Designing a minibinder for CcmA

The target is CcmA from Leptospiraceae, annotated as an integral membrane protein involved in cell shape determination.

Target sequence, possibly a single domain of the protein: MAAKESRRRGEATVFASGSAFKGNLQFARPLKIQGKYEGEIKGTDALEIGPQAKIQAHIEATHVVVFGHVTGNVVATEKVELRQGATLIGNIRAPKLEIDDGVIFEGQCEMKQNAQLEKAS

Starting binder sequence: MKKILLEKVKINGRDANVYFIKYDNGEKEIRIQFSPEERVEFDVDEKGNLYPDSLSPSPLPEIDLEDIKKIIKANEKLIFLQ

Structure prediction before any mutation:
Amino acid sequence: MAAKESRRRGEATVFASGSAFKGNLQFARPLKIQGKYEGEIKGTDALEIGPQAKIQAHIEATHVVVFGHVTGNVVATEKVELRQGATLIGNIRAPKLEIDDGVIFEGQCEMKQNAQLEKAS
Amino acid sequence: MKKILLEKVKINGRDANVYFIKYDNGEKEIRIQFSPEERVEFDVDEKGNLYPDSLSPSPLPEIDLEDIKKIIKANEKLIFLQ
């Protein structure tokens, strides 16, 4: 029996707080990033940015929940939540945005029913 | 159940092995392993895209995923055999 097959069903992937990656990442299952990431993060599921995470990336997801630090633009097809302690420097495009008290948000928000991804070609 | 060493690499001064793993259920994985307890795993699709799978809880050196994708491209025949 392959060790991976049954342990992975339905569980979110976690990039632990000691991790660091850069480049273009895709995801199709819930993803939690608690470490450092630089580049692009594009997926078709929920993304959670943990309280110790430092992200320098353009983010695309269905839902984005931010507890940590993000520099870059965030596009969500359903919702963005900036939770207590979060810092986001960049623009947000999403149909819904929730911001807790004390959040640092520096940028513009465009709230559209169907967040359309802008494409360069 | 197949585990194939694709390449031995050095990432930020640390040696690592990049493995391709194919499980009995057809799932395909790229594993970057620095030590028995320090590794990161990605699912890989037929186009070579990397999808996060799991991480070691220990700190790892910074990994540039574009370098890993080059290794995948260089080994496409092995990855897509059968």
């Amino acid at each position: 029996m392959a060790a991976k097959e049954s342990r992975r069903r339905g569980e979110a992937t976690v990039f632990a707080s000691g991790s660091a990656f850069k480049g273009n990442l895709q995801f199709a299952r819930p993803l939690k990033i608690q470490g450092k990431y630089e580049g692009e993060i594009k997926g078709t599921d929920a993304l959670e940015i943990g309280p110790q995470a430092k992200i320098q990336a353009h983010i695309e997801a269905t839902h984005v929940v931010v507890f940590g630090h993000v520099t870059g633009n965030v596009v969500a097809t359903e919702k963005v939540e900036l939770r207590q302690g979060a810092t986001l420097i960049g623009n947000i495009r999403a149909p819904k945005l929730e911001i807790d008290d004390g959040v640092i948000f520096e940028g513009q928000c465009e709230m559209k029913q169907n967040a359309q991804l802008e494409k360069a070609s | 159940m197949k585990k194939i060493l694709l390449e031995k690499v050095k990432i930020n001064g640390r040696d690592a092995n990049v493995y391709f793993i194919k499980y009995d259920n057809g799932e395909k994985e790229i594993r970057i392993q620095f030590s028995p307890e320090e590794r990161v795993e990605f699912d890989v699709d037929e186009k070579g895209n990397l999808y996060p799978d799991s991480l070691s809880p220990s700190p790892l050196p910074e990994i540039d995923l574009e370098d890993i994708k080059k290794i995948i491209k260089a080994n496409e025949k092995l990855i897509f055999l059968q």

None of these binders has been made or tested, so every structure and binding outcome below is a computed prediction.

Q: The starting binder is the first working design, the one to beat. Is a variant with the swaps P52Y and I63V a better binder?

A: No, it is predicted to be far poorer, with no reliable bound structure. Binder P52, on strand 5, nestles among target T13, F15, L25, F27 and L31, while I63, in a loop, lies against target F21. A tyrosine probably cannot fit the space that holds a compact proline, though the loss could involve either swap. Both are dropped.

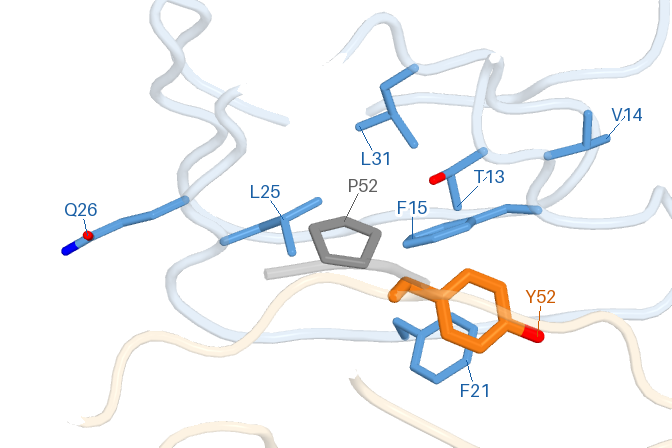
P52Y near target T13, F15, L25 and L31, with the old side chain gray, the new one orange and target residues blue. These views use one predicted model apiece and draw its polar contacts as dashes; a bond that most other predictions lack is treated as absent in the text.

Q: Does the N25D and L55V variant gain or lose affinity compared with the working design?

A: It is predicted to gain affinity and becomes the working design. Binder position 55, on strand 5, touches target F15 and F21 as either leucine or valine, and valine's branched shape may suit the strand better. Loop position 25 has no lasting target contact before or after, but nearby binder E27 gains a salt bridge to target K4. Either swap could be responsible.

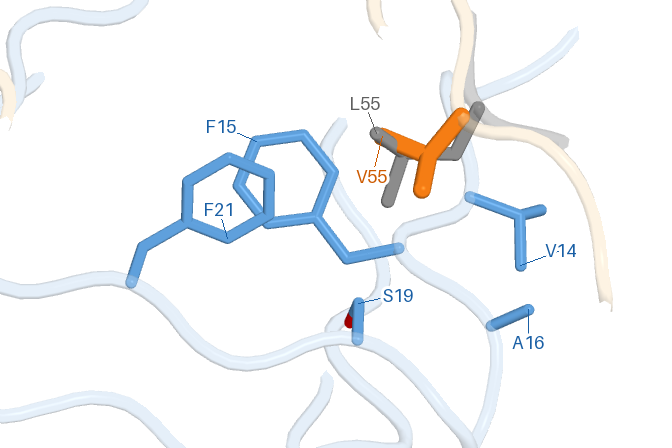
L55V beside target F15 and F21.

Q: How would you describe the impact of D25W and F42E on binding?

A: Strongly negative, the prediction suggests, and no dependable complex emerges. Binder D25 has no steady contact to lose, whereas F42, on strand 4, rests against target F21. Putting a charge against that aromatic ring is the likelier cause, although the exposed tryptophan may contribute. The working design stays.

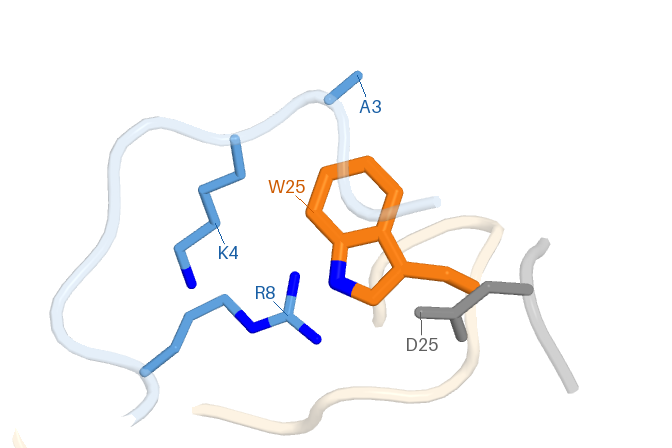
D25W with target A3, K4 and R8.

Q: Where does the D53W and I63V variant land relative to the working design?

A: About level in predicted binding, so neither swap is kept. Binder position 53, on strand 5, trades a salt bridge to target K4 for tryptophan contacts with K4 and R7. V63 preserves isoleucine's backbone hydrogen bonds to target A20 and K22 and its contact with F21. Since valine is tolerated here, P52Y looks like the main cause of the first variant's loss.

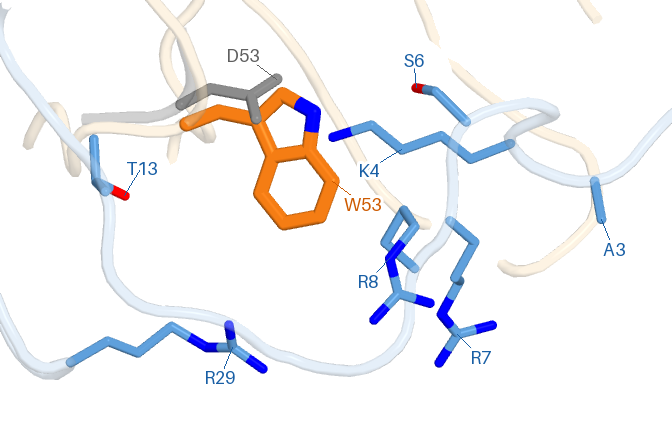
D53W near target K4, R7 and T13.

Q: Would E41L with F42Q make a better binder than the working design?

A: No, a far poorer one is predicted, with no trustworthy placement on the target. Both are discarded. Binder E41, on strand 4, makes no steady target contact, so suspicion again falls on F42. Glutamine is uncharged yet fares like glutamate, suggesting that target F21 needs a nonpolar partner here, though neither swap at 42 is tried alone.

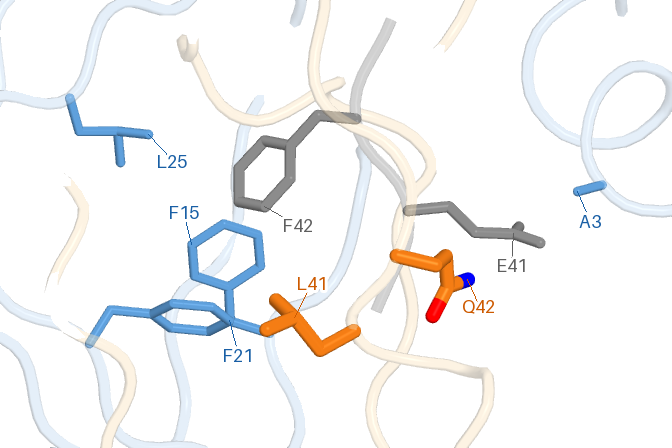
F42Q and E41L, laid onto the earlier design's pose, with target F15, F21 and L25.

Q: Is affinity gained or lost with D43L and E62D?

A: Much of it is predicted to be lost, and the working design stands. On strand 4, binder L43 gives up aspartate's salt bridge to target K4 and only grazes R29. In the loop, E62 reaches target A20, F21 and K22, but the shorter D62 reaches only A20. Binder Y23 also loses K4, and E27 loses its bridges to K4 and R7. With two regions disturbed, the blame cannot be divided.

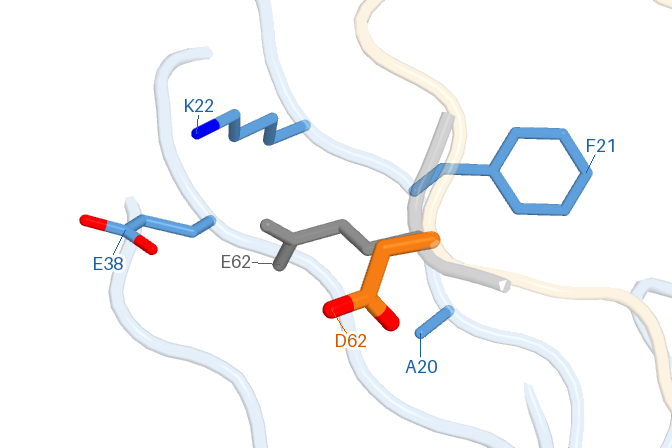
E62D with target A20, F21, K22 and E38.

Q: What impact do D24E and S58G have on binding?

A: Most likely a positive one, by prediction, and both enter the working design. Both are in binder loops. The longer E24 reaches target A2, where aspartate had no steady contact, and G58 brushes target G18 and S19, where serine brushed only G18. Glycine may let the loop settle more easily. Binder E27 loses its bridge to target R7, however, and these small changes do not clearly explain the gain.

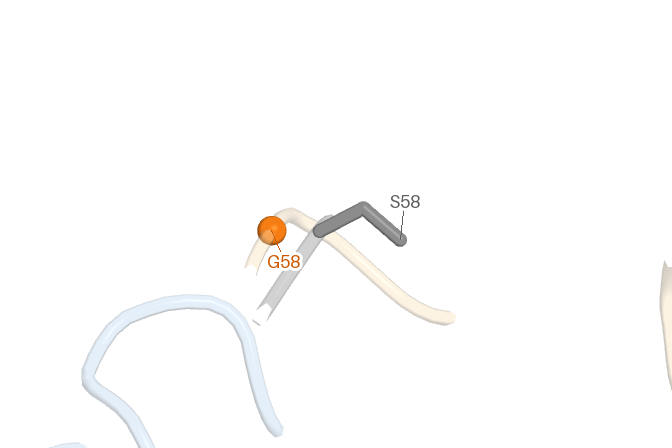
S58G, with no target residue close enough to be drawn.

Q: Where does a variant carrying S56Y and E62K fall against the working design?

A: Far below it in predicted binding, so it is set aside. Binder K62 turns an apparent repulsion from target E38 into a salt bridge, but loses glutamate's bridge to target K22 and its contact with F21. Loop residue Y56 loses serine's faint touch on target A16. The backbone bond from binder L60 to target G18 also goes, as does the bridge from D43 to target R29. One new charge pair seems not to repay these losses.

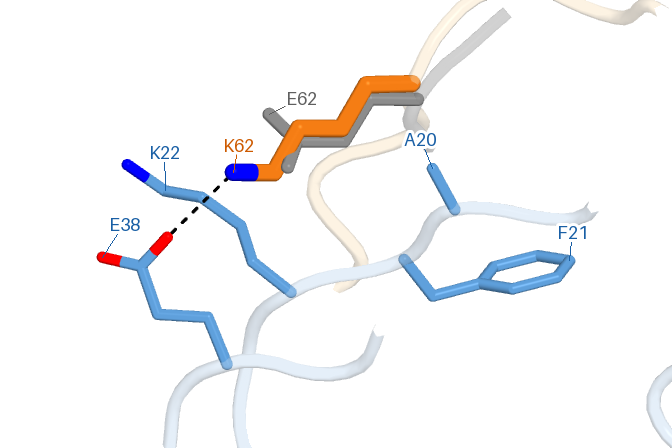
E62K with target A20, F21, K22 and E38.

Q: Is the Y23L and I63Q version a better binder than the working design?

A: No, it is predicted to be much poorer, and its position on the target is uncertain. Binder Y23, on strand 2, lies against target A3 and K4, and I63 lies against F21. Unlike valine, glutamine puts a polar group beside that ring, which may unsettle the neighboring backbone bonds. Losing the tyrosine could matter too. Neither swap is kept.

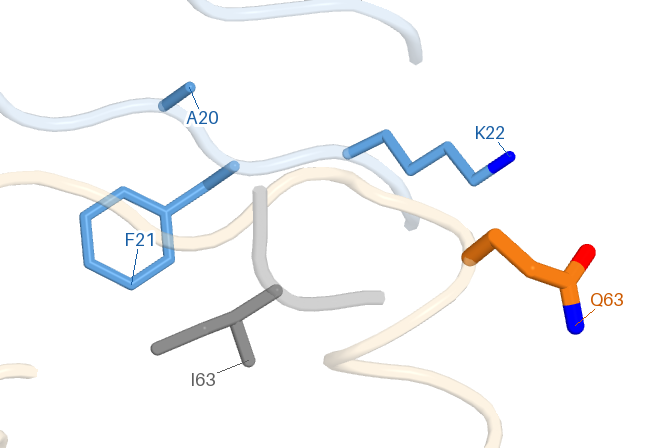
I63Q, laid onto the earlier design's pose, with target A20, F21 and K22.

Q: Does the D53R and P59D variant gain or lose affinity?

A: Neither; predicted affinity is about conserved, and the working design is unchanged. Binder R53 forfeits aspartate's bridges to target K4 and R7 and lies against R7 despite their like charges. Binder D43 loses its bridges to target K4 and R29, while D25 gains one to K4. Loop position 59 skims target G18 either way. The charge pairs around K4 seem able to rearrange at little cost.

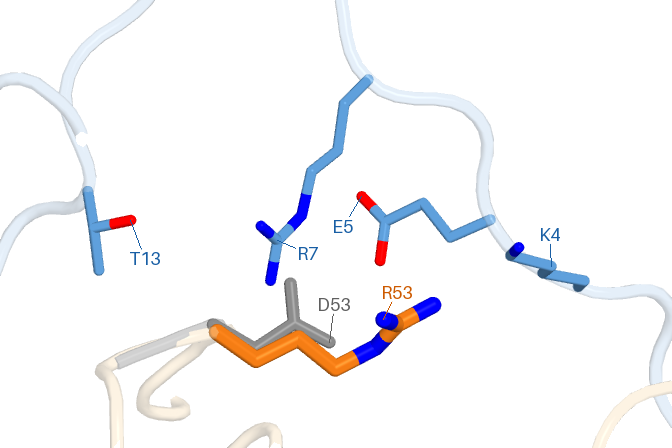
D53R with target K4, R7 and T13.

Q: How would you describe the effect of V44I and P59L on binding?

A: Positive, according to the prediction, and this variant becomes the working design. The contacts do not explain why. Binder position 44, on strand 4, has no steady target contact in either form, L59 skims target G18 as proline did, and binder E66 loses contact with target G23. Better packing within the binder or a more relaxed loop is possible.

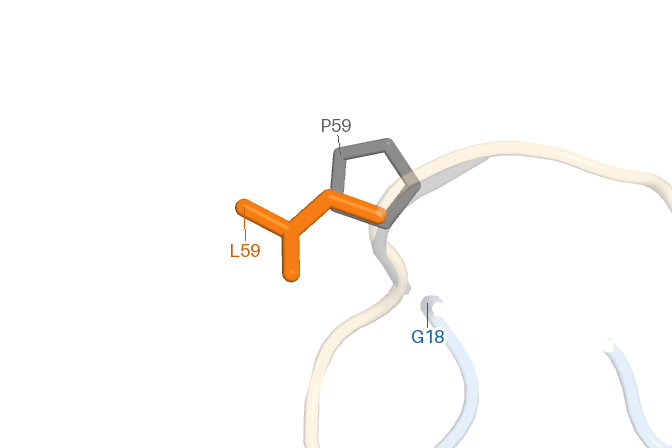
P59L near target G18.

Q: Where do D53P and D64P together leave the binder relative to the working design?

A: Far below it, as modelled, with no convincing bound arrangement, so both are dropped. Binder D53 bridges to target K4 and hydrogen-bonds to T13 through a backbone link, while loop residue D64 touches target K22. Position 53 has accepted very different side chains, but proline restricts the backbone and removes its amide hydrogen. Either proline could distort the binder, and 64 sits between two residues that pair with the target's backbone.

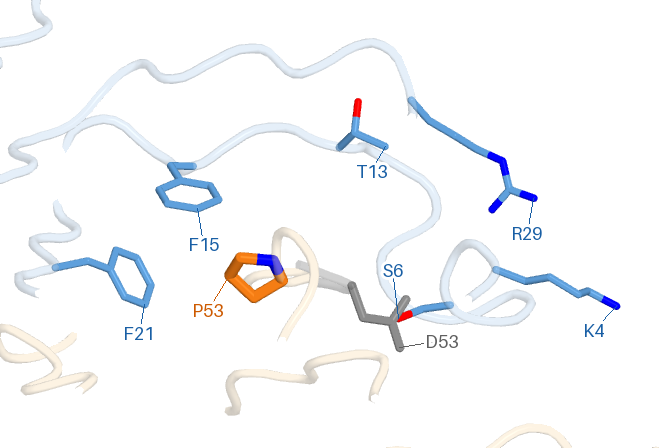
D53P with target K4, T13 and R29.

Q: Do I63H and L65Q give a better binder?

A: No, the prediction is far poorer and yields no reliable complex. Binder I63 and L65, the latter on the helix, both contact target F21 and bond to the backbone of K22, and L65 also reaches target L25 and Y37. Two more polar side chains probably spoil this hydrophobic patch, though their separate effects are unknown. The working design holds.

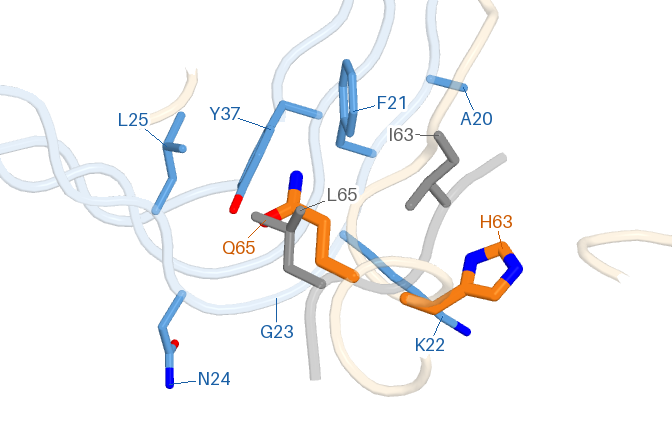
L65Q and I63H, laid onto the earlier design's pose, with target F21, K22, L25 and Y37.

Q: Does affinity rise or fall with D53Y and L78E?

A: Neither; it is predicted to stay about the same, and the swaps are not kept. Binder Y53 exchanges the bridge to target K4 for contact with R7 and retains the backbone hydrogen bond to T13. Helix position 78 has no steady target contact before or after. Tolerance of tryptophan, arginine and tyrosine suggests that position 53 needs no particular charge.

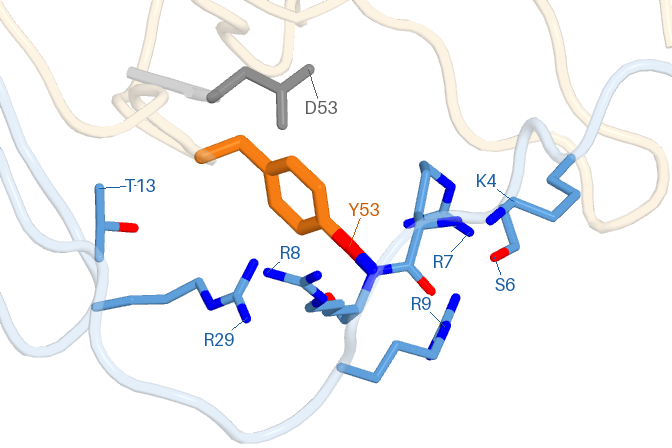
D53Y with target K4, R7 and T13.

Q: What is the impact of Y23R and L50N on binding?

A: Strongly negative in the prediction, so the working design remains. Binder R23 loses tyrosine's contact with target K4 and brings a positive charge near R7. Position 50, on strand 5, only grazes target Q26 in either form, yet binder P52 loses target T13 and L31, and E62 loses F21. Repulsion at 23, a strand loosened by asparagine, or both could shift the binder.

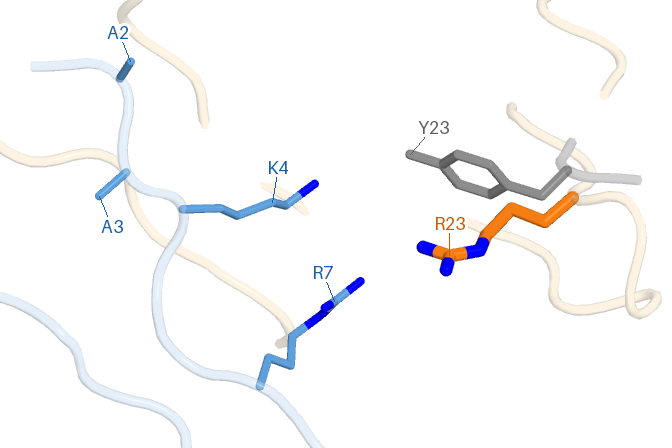
Y23R with target A3, K4 and R7.

Q: Where does the L60K and E66I variant land relative to the working design?

A: Below it in predicted binding, and it is discarded. In the loop, binder K60 touches target G18 but lacks leucine's backbone bond to it. On the helix, I66 cannot make glutamate's hydrogen bond to the backbone of target N24 and only brushes K22. Binder F42, L50 and P61 gain contacts with target L25, Q26 and S19 respectively, but V55 and E62 both lose F21, and E62 loses its packing against K22. The losses apparently outweigh the gains.

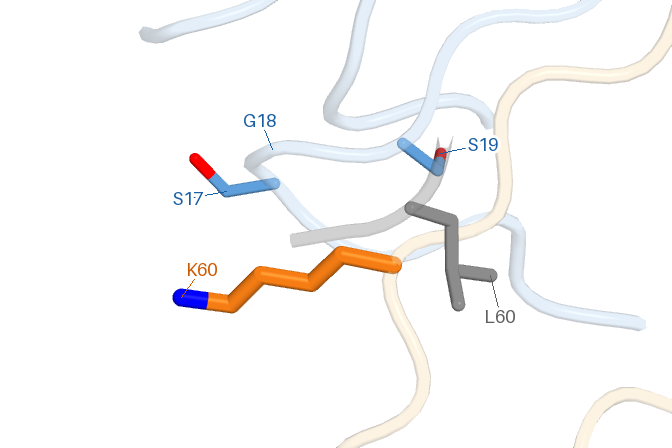
L60K near target S17, G18 and S19.

Q: Is the Y23W and Y51A version a better binder than the working design?

A: No, it is predicted to be far poorer and is not kept. Binder W23 still rests on target K4. On strand 5, however, Y51 hydrogen-bonds to target Q26 and covers Q26, F27 and A28, whereas alanine scarcely reaches Q26. Binder E62 also loses its bridge to target K22, L65 its contact with F21, and E66 its bond to N24. Removing the ring at 51 is the likelier cause, though it is not isolated.

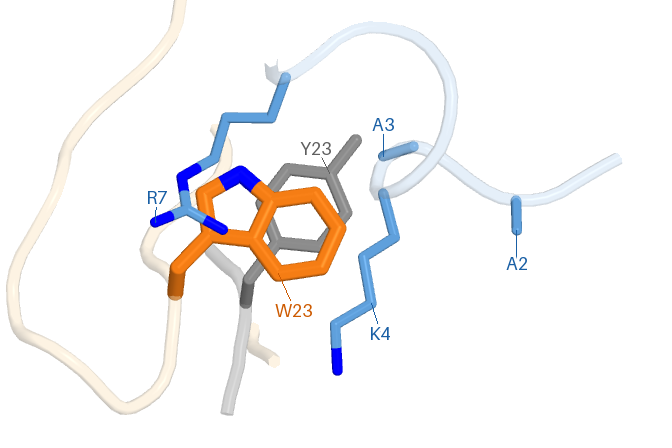
Y23W with target A3, K4 and R7.

The best design overall carries D24E, N25D, V44I, L55V, S58G and P59L. It is predicted to bind far better than the starting binder, with a confidently modelled interface.

Final binder sequence: MKKILLEKVKINGRDANVYFIKYEDGEKEIRIQFSPEERVEFDIDEKGNLYPDSVSPGLLPEIDLEDIKKIIKANEKLIFLQ

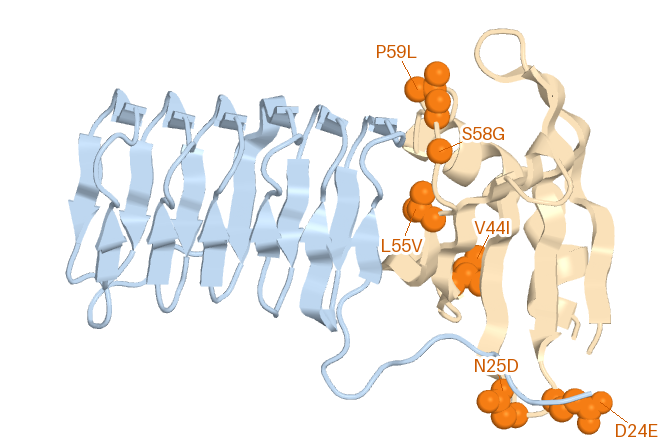
The final complex, with the target pale blue, the binder pale orange and the side chains that differ from the start as orange spheres.

Against this target, the predictions favor nonpolar side chains on the patch formed by target F15, F21, L25 and F27. Binder V40, F42, V55, I63 and L65 gather around F21, with valine also tolerated at 63. A compact P52 fits among target F15, L25, F27 and L31, and Y51 covers Q26 to A28. Backbone bonds from binder L60, I63 and L65 to target G18, A20 and K22 secure the edge, helped by bonds from E66 and K69 to target N24. Glutamate is favored at 62, where it reaches target F21 and K22.

Near target K4, R7 and R8, the predictions favor keeping binder Y23 and a generally acidic surface, including E27, E29 and D43, although individual salt bridges appear exchangeable and position 53 is permissive. They disfavor polar residues at 42, 63 and 65, bulk at 52, alanine at 51, a shorter or positive side chain at 62, and prolines at 53 and 64 together. These are inferences from paired swaps. The predicted gains come from modest changes, mostly at the rim, that leave the hydrophobic center covered.